# Changes to an antibody Fv modelled against a possible RelE protein

The starting design was an antibody Fv set against the possible toxin-antitoxin stability system protein RelE, or perhaps one domain of it. Nothing here was made or assayed; all structures and outcomes were computed.

Target: MKYDVEYSKTAVNTIKKMNSSTSKLIRTWIEKNLINTENPRIKGKALTSDLKGLWRYRVGDYRILAEIQDNKIVILILD

Starting design: VH: EVQLVESGGGLVQPGGSLRLSCAASGFTISSNAMHWVRQAPGKGLEWVASIDLSEDSISYADSVKGRFTISADTSKNTAYLQMNSLRAEDTAVYYCARHNAFDPYYWGQGTLVTVSS VL: DIQMTQSPSSLSASVGDRVTITCRASQSIDDDLAWYQQKPGKAPKLLIYSADILKSGVPSRFSGSRSGTDFTLTISSLQPEDFATYYCQQLYSYPYTFGQGTKVEIK

Here is the predicted structure of the unmutated complex.
């Protein structure tokens, strides 16, 4: 099973505010590692407590908070 | 799996109307922009119209403004292109395409519209 | 409107050749440029977006680059399955205009 990637409005706005080199770094990482992946969890870390059920990825100095659904990864927040 | 299926093409006389449908599956159109792109026989690609449901905005090529209307029904996960006052130069394969925030166009397979007497 | 001037309009090349296709934008479009491959009777297929991001599943022999308003698609070693027409498209502002296309023929 291959996963699609969707973005929250918060995530879209954050990426659009980045400088172009940082934006491209993050979008390239997502294309390479998340889009059409068969294993959305391999590069991530499951979160606990208040964030139980969510996953985190690290790309450079940024953290990507995501929800893994049946056939897609929803990018929620980047910081 | 992402799929886009166009339908509604066919033969129509000049001045006539057709409504094209683009049924989407594997994603929700409400978080995406949906586009129509056409290709006349033996010719290049021409962008026709876009609806960005996340931004609630619509845009048209000058060649179709006032004649074509793009719309969507999120409950059916389907985009539409209403084509009125059709002309022979509107003859083309019409592709539906999805554009998420940063990934341009995932394409359907197209539906042929022929405008001829 | 932003015009995309694509060159050459056609070319013939041998298997293994390095092929270069160029699009020039009539004004700045940042990196908002996509490259598509279209085979006869099929829908276009995305190869590269944002000027140089290779779409997942596209062979690594395809690459894109930008110098100012000049954008280049390169096929490092042409394969028989690369016979197709290639289009660029700017996605900076409406109308989202395409280049005229480049037909690549393999000898």
């Amino acid at each position: 099973m291959k996963y699609d990637v969707e973005y929250s409005k918060t995530a879209v706005n954050t990426i659009k505010k980045m400088n172009s080199s940082t934006s491209k770094l993050i979008r390239t990482w997502i294309e390479k590692n998340l889009i059409n992946t068969e294993n959305p969890r391999i590069k991530g870390k499951a979160l606990t407590s208040d964030l139980k059920g969510l996953w985190r990825y690290r790309v450079g100095d940024y953290r990507i908070l995501a929800e893994i659904q049946d056939n897609k990864i929803v990018i929620l927040i980047l910081d | 799996e992402v799929q886009l299926v166009e339908s509604g093409g066919g033969l129509v006389q000049p001045g006539g109307s057709l409504r094209l449908s683009c049924a989407a599956s594997g994603f929700t159109i409400s978080s995406n922009a949906m586009h129509w792109v056409r290709q006349a026989p033996g010719k290049g690609l021409e962008w026709v119209a876009s609806i960005d449901l996340s931004e609630d905005s619509i845009s048209y090529a000058d060649s179709v403004k006032g004649r074509f209307t793009i719309s969507a029904d999120t409950s059916k996960n389907t985009a539409y292109l209403q084509m009125n006052s059709l002309r022979a130069e509107d003859t083309a394969v019409y592709y539906c395409a999805r554009h998420n925030a940063f990934d341009p166009y995932y394409w359907g397979q197209g539906t042929l519209v022929t405008v001829s007497s | 409107d932003i015009q995309m001037t694509q060159s050459p309009s056609s070319l013939s090349a041998s298997v293994g050749d390095r092929v270069t296709i160029t699009c020039r934008a009539s004004q700045s479009i940042d990196d908002d440029l996509a490259w598509y491959q279209q085979k006869p009777g099929k829908a276009p297929k995305l190869l590269i977006y944002s000027a140089d991001i290779l779409k997942s599943g596209v062979p690594s022999r395809f690459s894109g680059s930008r110098s100012g308003t000049d954008f280049t698609l390169t096929i490092s070693s042409l394969q028989p399955e690369d016979f197709a027409t290639y289009y660029c498209q700017q996605l900076y502002s409406y109308p989202y205009t395409f280049g005229q296309g480049t037909k690549v023929e393999i000898k």

Numbering runs sequentially along each chain, and binder residues are marked VH or VL.

VH F102, in CDR-H3, lay against target Y7, V12, I15 and R27. Along a target strand, VH R98 formed a salt bridge with D4 and VH N100 hydrogen-bonded to the V5 backbone. VL covered a helical face of the target, where VL D31 and VL D52 paired with K24, VL S50 hydrogen-bonded to K24 and R27, and VL Y49, K55 and S56 gathered around E31. VH D103 also sat near target E31, bringing like charges together.

## VL I53Y

I'd call VL I53Y a heavy loser for predicted binding, relative to the starting design. The CDR-L2 isoleucine had rested against target K24, R27 and E31, whereas the mutant could not be placed reliably. An aromatic ring may have been too bulky for that spot.

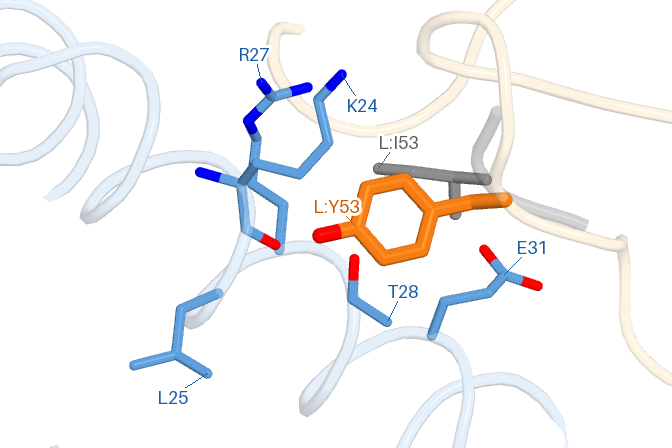
VL I53Y laid onto the earlier pose near target K24, R27 and E31, with the old side chain gray, the new one orange and target residues blue. Here and below, any dashes link polar atoms that lie close in one sampled model; the description keeps to bonds found in a majority of the models.

## VL Y49T

One would expect the VL Y49T mutant to bind more weakly than the best design so far. The framework tyrosine had leaned on target E31 and hydrogen-bonded to it. Threonine only grazed target R27, probably too short to bring its hydroxyl to E31. VL D31 gained a hydrogen bond to target S20, evidently without making up the loss.

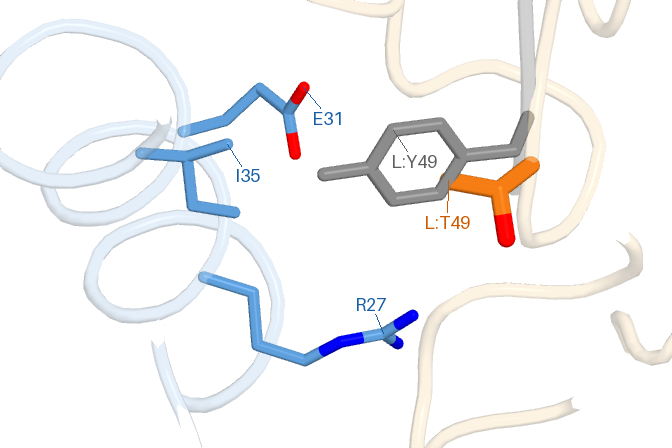
VL Y49T near target R27, E31 and I35.

## VH R98H

Taken on its own, VH R98H appeared to disfavor binding in the model. The CDR-H3 arginine had formed a salt bridge with target D4, and the mutant's placement was uncertain. Histidine, shorter and mostly uncharged, would be a poor partner for that aspartate.

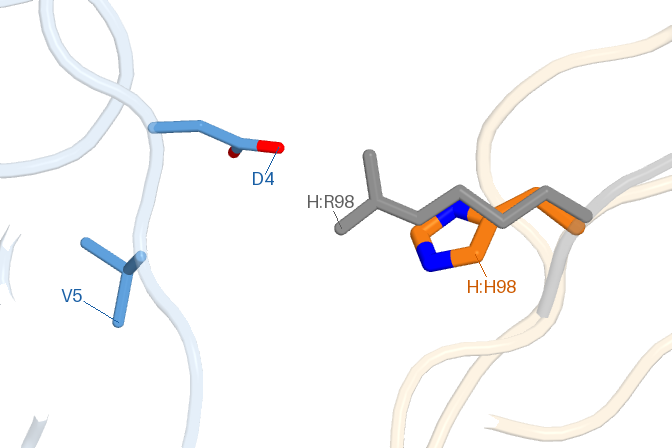
VH R98H near target D4 and V5.

## VH G26S, VH F102L and VL K55F

With VH G26S, VH F102L and VL K55F, predicted binding deteriorated sharply, and no dependable complex emerged. VH G26 had only brushed target D4 and N71. The other changes removed the ring on the target's hydrophobic patch and the lysine paired with target E31. Either loss could have mattered, but they were not separated.

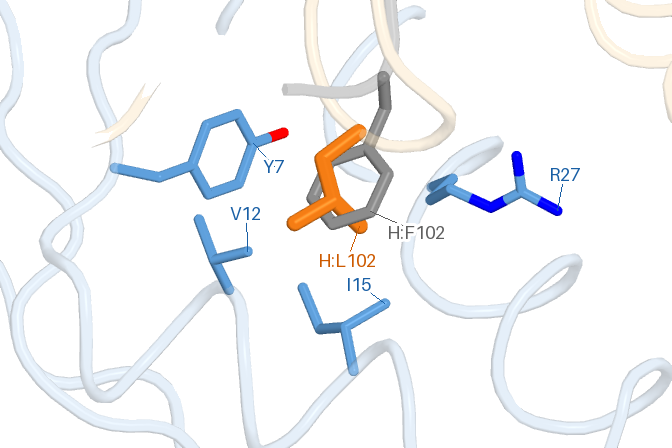
VH F102L near target Y7, V12, I15 and R27.

## VH S31H, VL D31E and VL Y49H

When VH S31H, VL D31E and VL Y49H were introduced, the computed verdict was severe impairment, with no trustworthy pose. VH S31 had scarcely met target E6. Glutamate kept the charge facing target K24 but lengthened its reach, while histidine removed the hydroxyl bonded to target E31. No single change could be blamed.

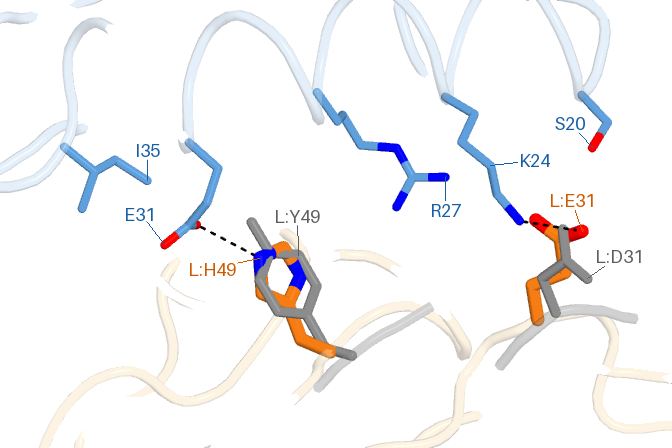
VL D31E and VL Y49H near target S20, K24, R27 and E31.

## VH E55K, VH F102V and VL S56R

The predicted effect of VH E55K, VH F102V and VL S56R was much poorer engagement, and the mutant's position was unresolved. Lysine put a positive charge near target K16, valine offered less surface to the hydrophobic patch, and arginine added bulk where the VL backbone had bonded to target E31. Any of these might have contributed.

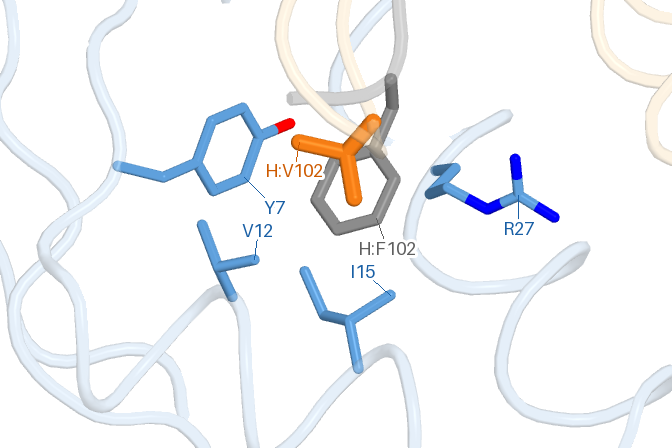
VH F102V near target Y7, V12, I15 and R27.

## VH H99D

I'd call VH H99D a big winner for predicted binding, and it was carried forward as the best design so far. Neither residue at this CDR-H3 position held a steady target contact, but the pose shifted. CDR-H2 closed on target K16 through a salt bridge from VH D52, a hydrogen bond from VH S54 and contact from VH E55.

The VH R98 bridge to target D4, the VH N100 bond to target V5 and the VH F102 contact with target R27 were lost. The benefit seemed indirect, perhaps arising from an altered loop shape.

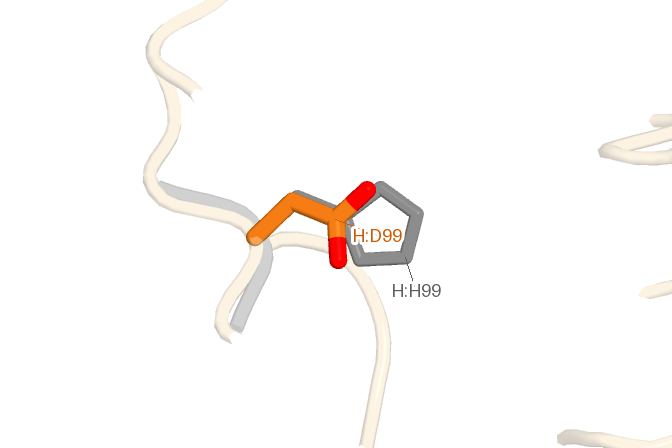
VH H99D with the old binder laid onto the new pose and no target residue close enough to be drawn.

## VH S54L

One would expect the VH S54L mutant to bind far more weakly than the best design so far. Serine had hydrogen-bonded to target K16, and with leucine the model found no convincing arrangement. This CDR-H2 position probably suited a small polar group able to accept a bond from lysine.

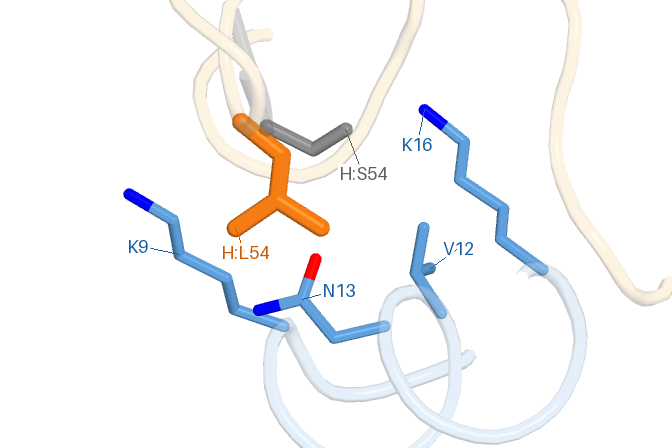
VH S54L laid onto the earlier pose near target K9, V12, N13 and K16.

## VH S54L, VH A101G and VL L54F

Taken together, VH S54L, VH A101G and VL L54F appeared to disfavor binding strongly in the model. VH L54 reached target V12 but gave up the bond to K16. Glycine lost the alanine's contact with target K16 and backbone bond to R27, while VL F54 skimmed target E31 as leucine had. VH S54L had already fared badly alone, and its companions did not rescue it.

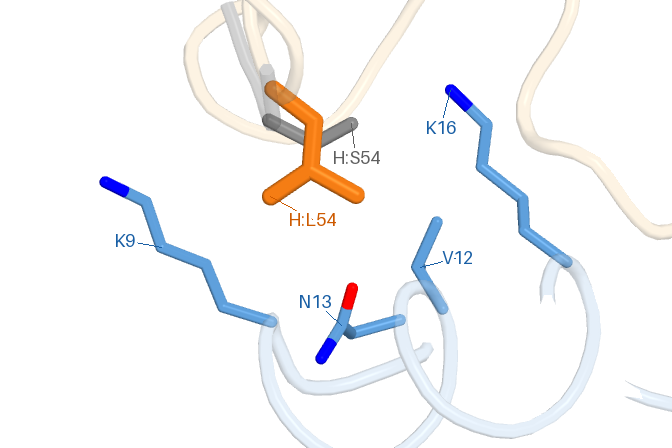
VH S54L near target K9, V12, N13 and K16.

## VH E55R

With VH E55R, predicted binding fell steeply. The CDR-H2 glutamate had lain against target K16 in a salt bridge, and the mutant had no reliable pose. Reversing the charge likely turned attraction into repulsion, consistent with the earlier mutant that had lysine here.

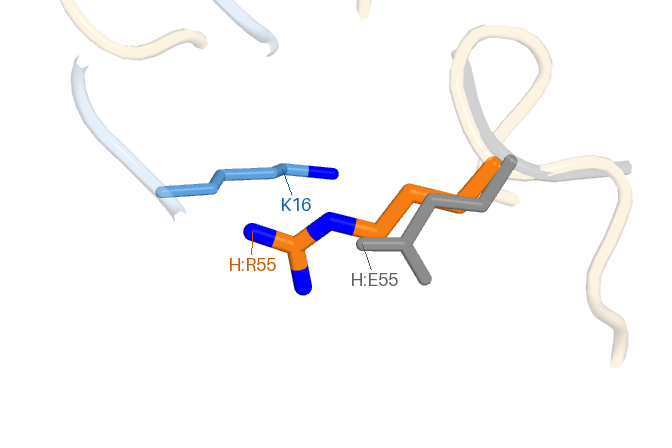
VH E55R laid onto the earlier pose near target K16.

## VH S31D, VH F102M and VL S50I

When VH S31D, VH F102M and VL S50I were introduced, the computed verdict was a large impairment. VH S31 had bonded to the target K9 backbone, whereas aspartate sat near the like-charged target E6. Methionine still covered target Y7, V12 and I15 but lost the ring's reach to A11, I30 and L78. VL I50 kept the backbone bond to target K24 and leaned on K24 and R27.

The starting bonds to target D4 and V5 returned as CDR-H2 released K16, though no one change could be singled out.

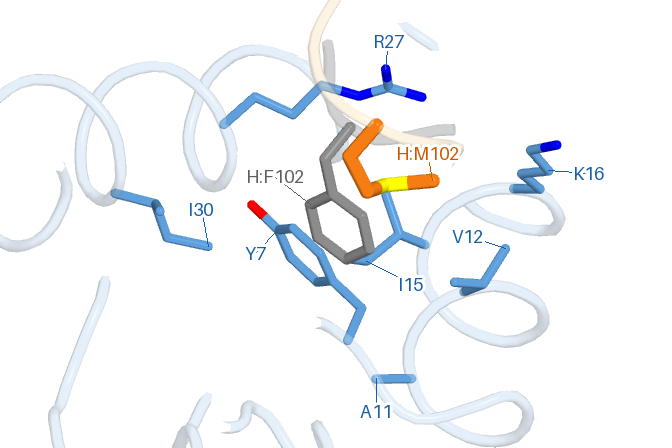
VH F102M near target Y7, A11, V12, I15 and I30.

## VH A101G

The predicted effect of VH A101G was greatly reduced engagement. Alanine had touched target K16 and bonded through its backbone to R27, while glycine only grazed V12 and K16. VH F102 moved from target A11 and I30 toward K16 and R27, and VH D103 paired with R27. In this background, the methyl group may have helped hold CDR-H3 in place.

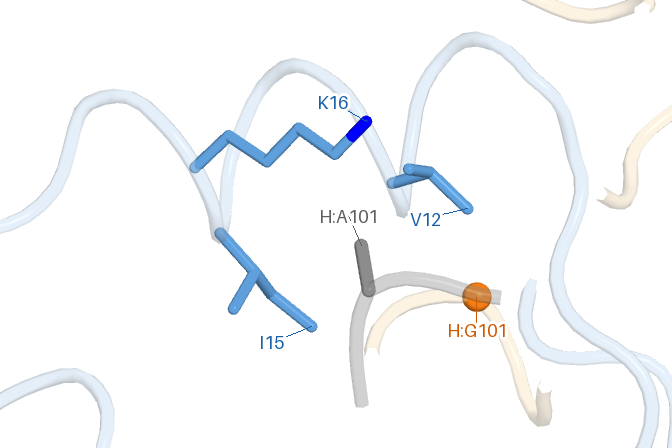
VH A101G near target V12, I15 and K16.

## VH N100W

I'd call VH N100W a major loser for predicted binding. The CDR-H3 asparagine had sat against target Y7, and the mutant could not be positioned with confidence. There was probably too little room for tryptophan beside the target strand.

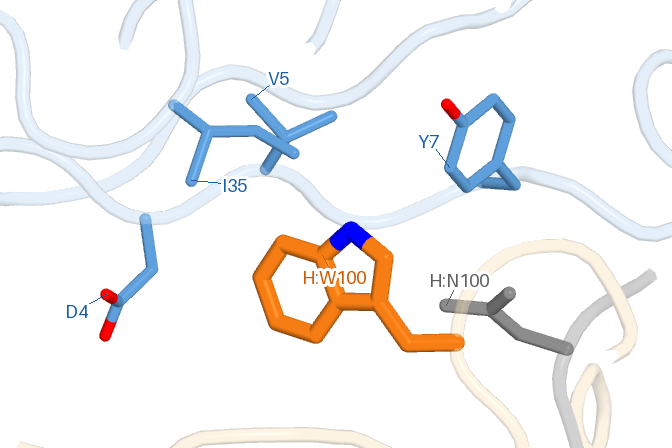
VH N100W near target D4, V5, Y7 and I35.

## VH N100L, VL Y49D and VL K55Y

One would expect the mutant with VH N100L, VL Y49D and VL K55Y to bind much more weakly than the best design so far. Its pose was unresolved. Leucine replaced the polar residue beside target Y7, and the VL changes removed the hydrogen-bonding tyrosine and salt-bridging lysine at target E31 while adding an acid nearby. Repulsion was plausible but was not isolated.

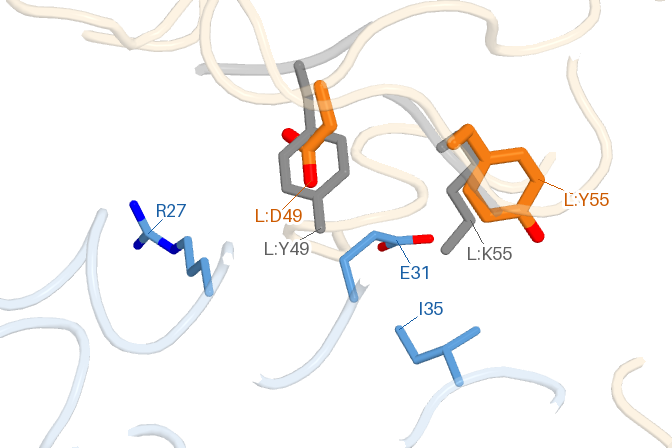
VL Y49D and VL K55Y laid onto the earlier pose near target R27, E31 and I35.

## VH A101G, VH D103T and VL Y92D

Taken together, VH A101G, VH D103T and VL Y92D appeared to favor binding in the model, and all three joined VH H99D in the best design so far. Glycine bonded through its backbone to target K16. Threonine made no steady contact but removed the negative charge near target E31. VL position 92, in CDR-L3, had no lasting target contact before or after.

CDR-H2 left target K16, VH E55 paired with target K9, and VH F102 gained contact with target K16 and R27. Since VH A101G alone had fared badly, the gain apparently required one or both companions. Relief of repulsion was a reasonable but unproven explanation.

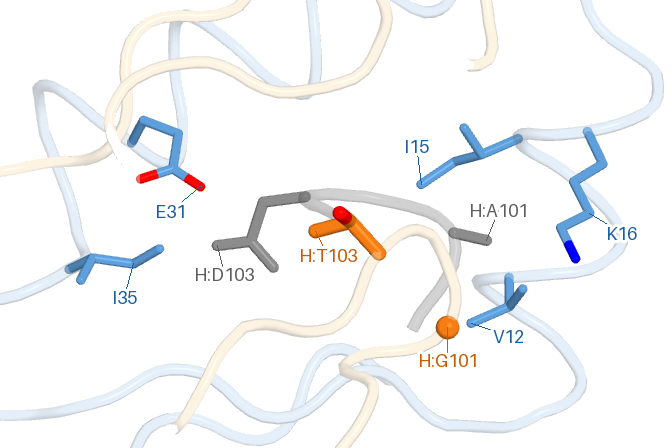
VH A101G and VH D103T near target V12, I15, K16 and E31.

## VH Y105K

With VH Y105K, predicted binding deteriorated greatly. The CDR-H3 tyrosine had lain against target E31 and hydrogen-bonded to it, whereas lysine paired with target D4. The VH E55 bridge to target K9 and the VH G101 bond to K16 disappeared, and VH R98 approached the like-charged target K72. New bonds to target E6 and K9 apparently could not offset this rearrangement.

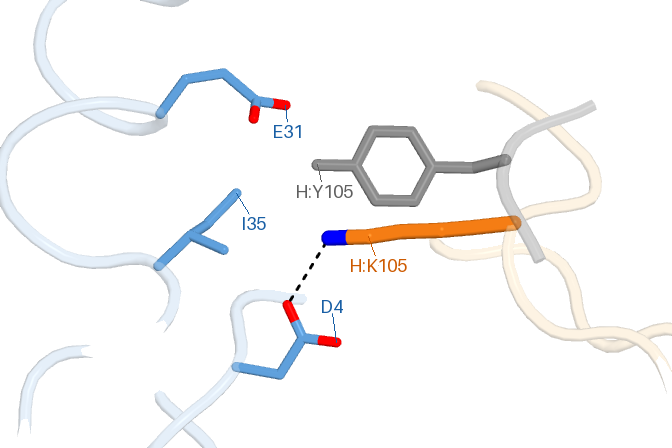
VH Y105K near target D4, E31 and I35.

## VH N100Y, VH F102M and VL K55N

When VH N100Y, VH F102M and VL K55N were introduced, the computed verdict was severe impairment, without a credible pose. VH N100 had only brushed target Y7 and V12, and VL K55 likewise target E31, but VH F102 had covered the hydrophobic patch. Added bulk at VH 100 or loss of the ring at VH 102 would each fit earlier mutants.

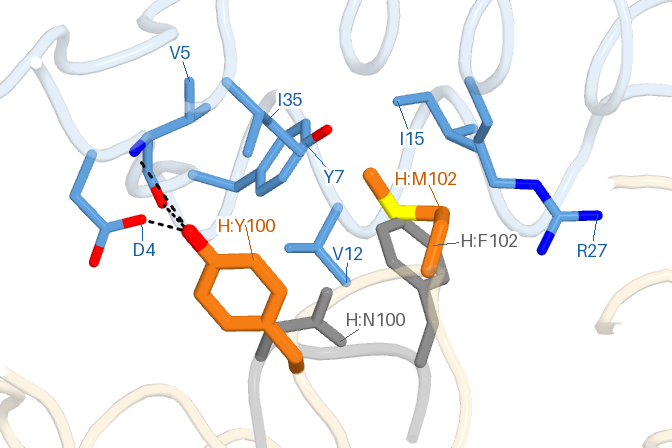
VH F102M and VH N100Y near target Y7, V12, I15 and R27.

## VH G26Y

The predicted effect of VH G26Y was far weaker engagement. The CDR-H1 glycine had just reached target K72, whereas tyrosine hydrogen-bonded to target D4 and rested on N71. Further bonds formed along the target strand, but those from VH G101 to target K16, VH Y106 to D4 and VL D31 to S20 were lost. The ring may have drawn the Fv out of a better fit.

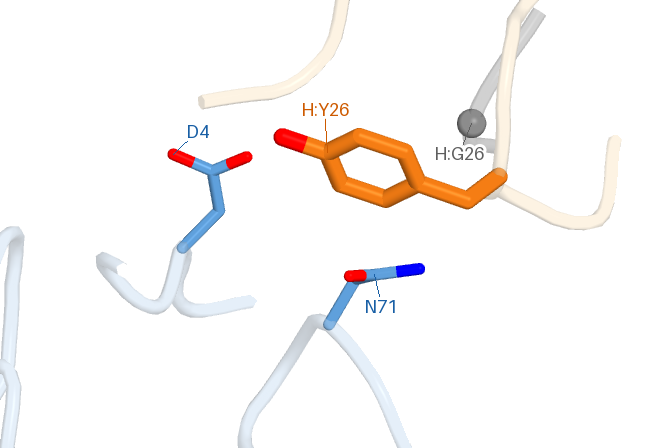
VH G26Y near target D4 and N71.

## The final design and what the target wants

The best design overall carried VH H99D, VH A101G, VH D103T and VL Y92D. It had a confidently modelled interface and was predicted to bind far better than the start.

Final design: VH: EVQLVESGGGLVQPGGSLRLSCAASGFTISSNAMHWVRQAPGKGLEWVASIDLSEDSISYADSVKGRFTISADTSKNTAYLQMNSLRAEDTAVYYCARDNGFTPYYWGQGTLVTVSS VL: DIQMTQSPSSLSASVGDRVTITCRASQSIDDDLAWYQQKPGKAPKLLIYSADILKSGVPSRFSGSRSGTDFTLTISSLQPEDFATYYCQQLDSYPYTFGQGTKVEIK

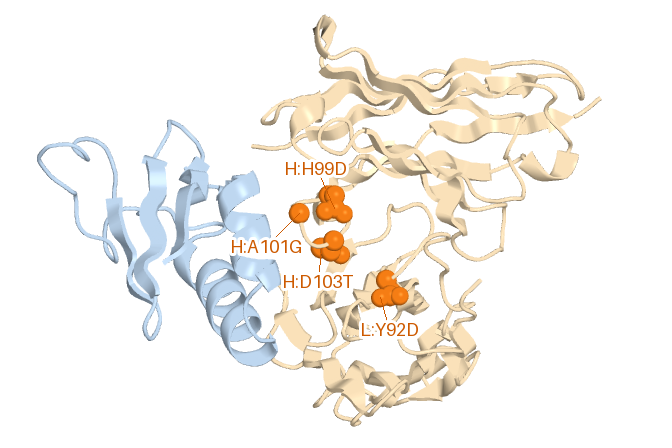
The whole final complex, with the target pale blue, the binder pale orange and side chains that differ from the start as orange spheres.

The predictions favored a hydrophobic center with matched polar partners around it. Phenylalanine at VH 102 covered target Y7, V12 and I15, and every replacement fared badly, although always alongside other changes. The target's lysines suited acids and small hydroxyls: VH E55 and VH S54 at K9, and VL D31 and VL D52 at K24. Target R27 took a hydrogen bond from VL S50 and contact from the compact VL I53. The target's acids suited tyrosines, with VL Y49 and VH Y105 at E31 and VH Y106 at D4, while VL S56 engaged E31, I35 and N36.

Away from direct contact, the predictions favored aspartate at VH 99. Glycine at VH 101 was favored only together with VH T103 and VL D92. They argued against bulky rings at VL 53, VH 100 and VH 26, leucine at VH 54, positive charge at VH 55, histidine at VH 98 in the starting pose, and giving up either tyrosine at target E31.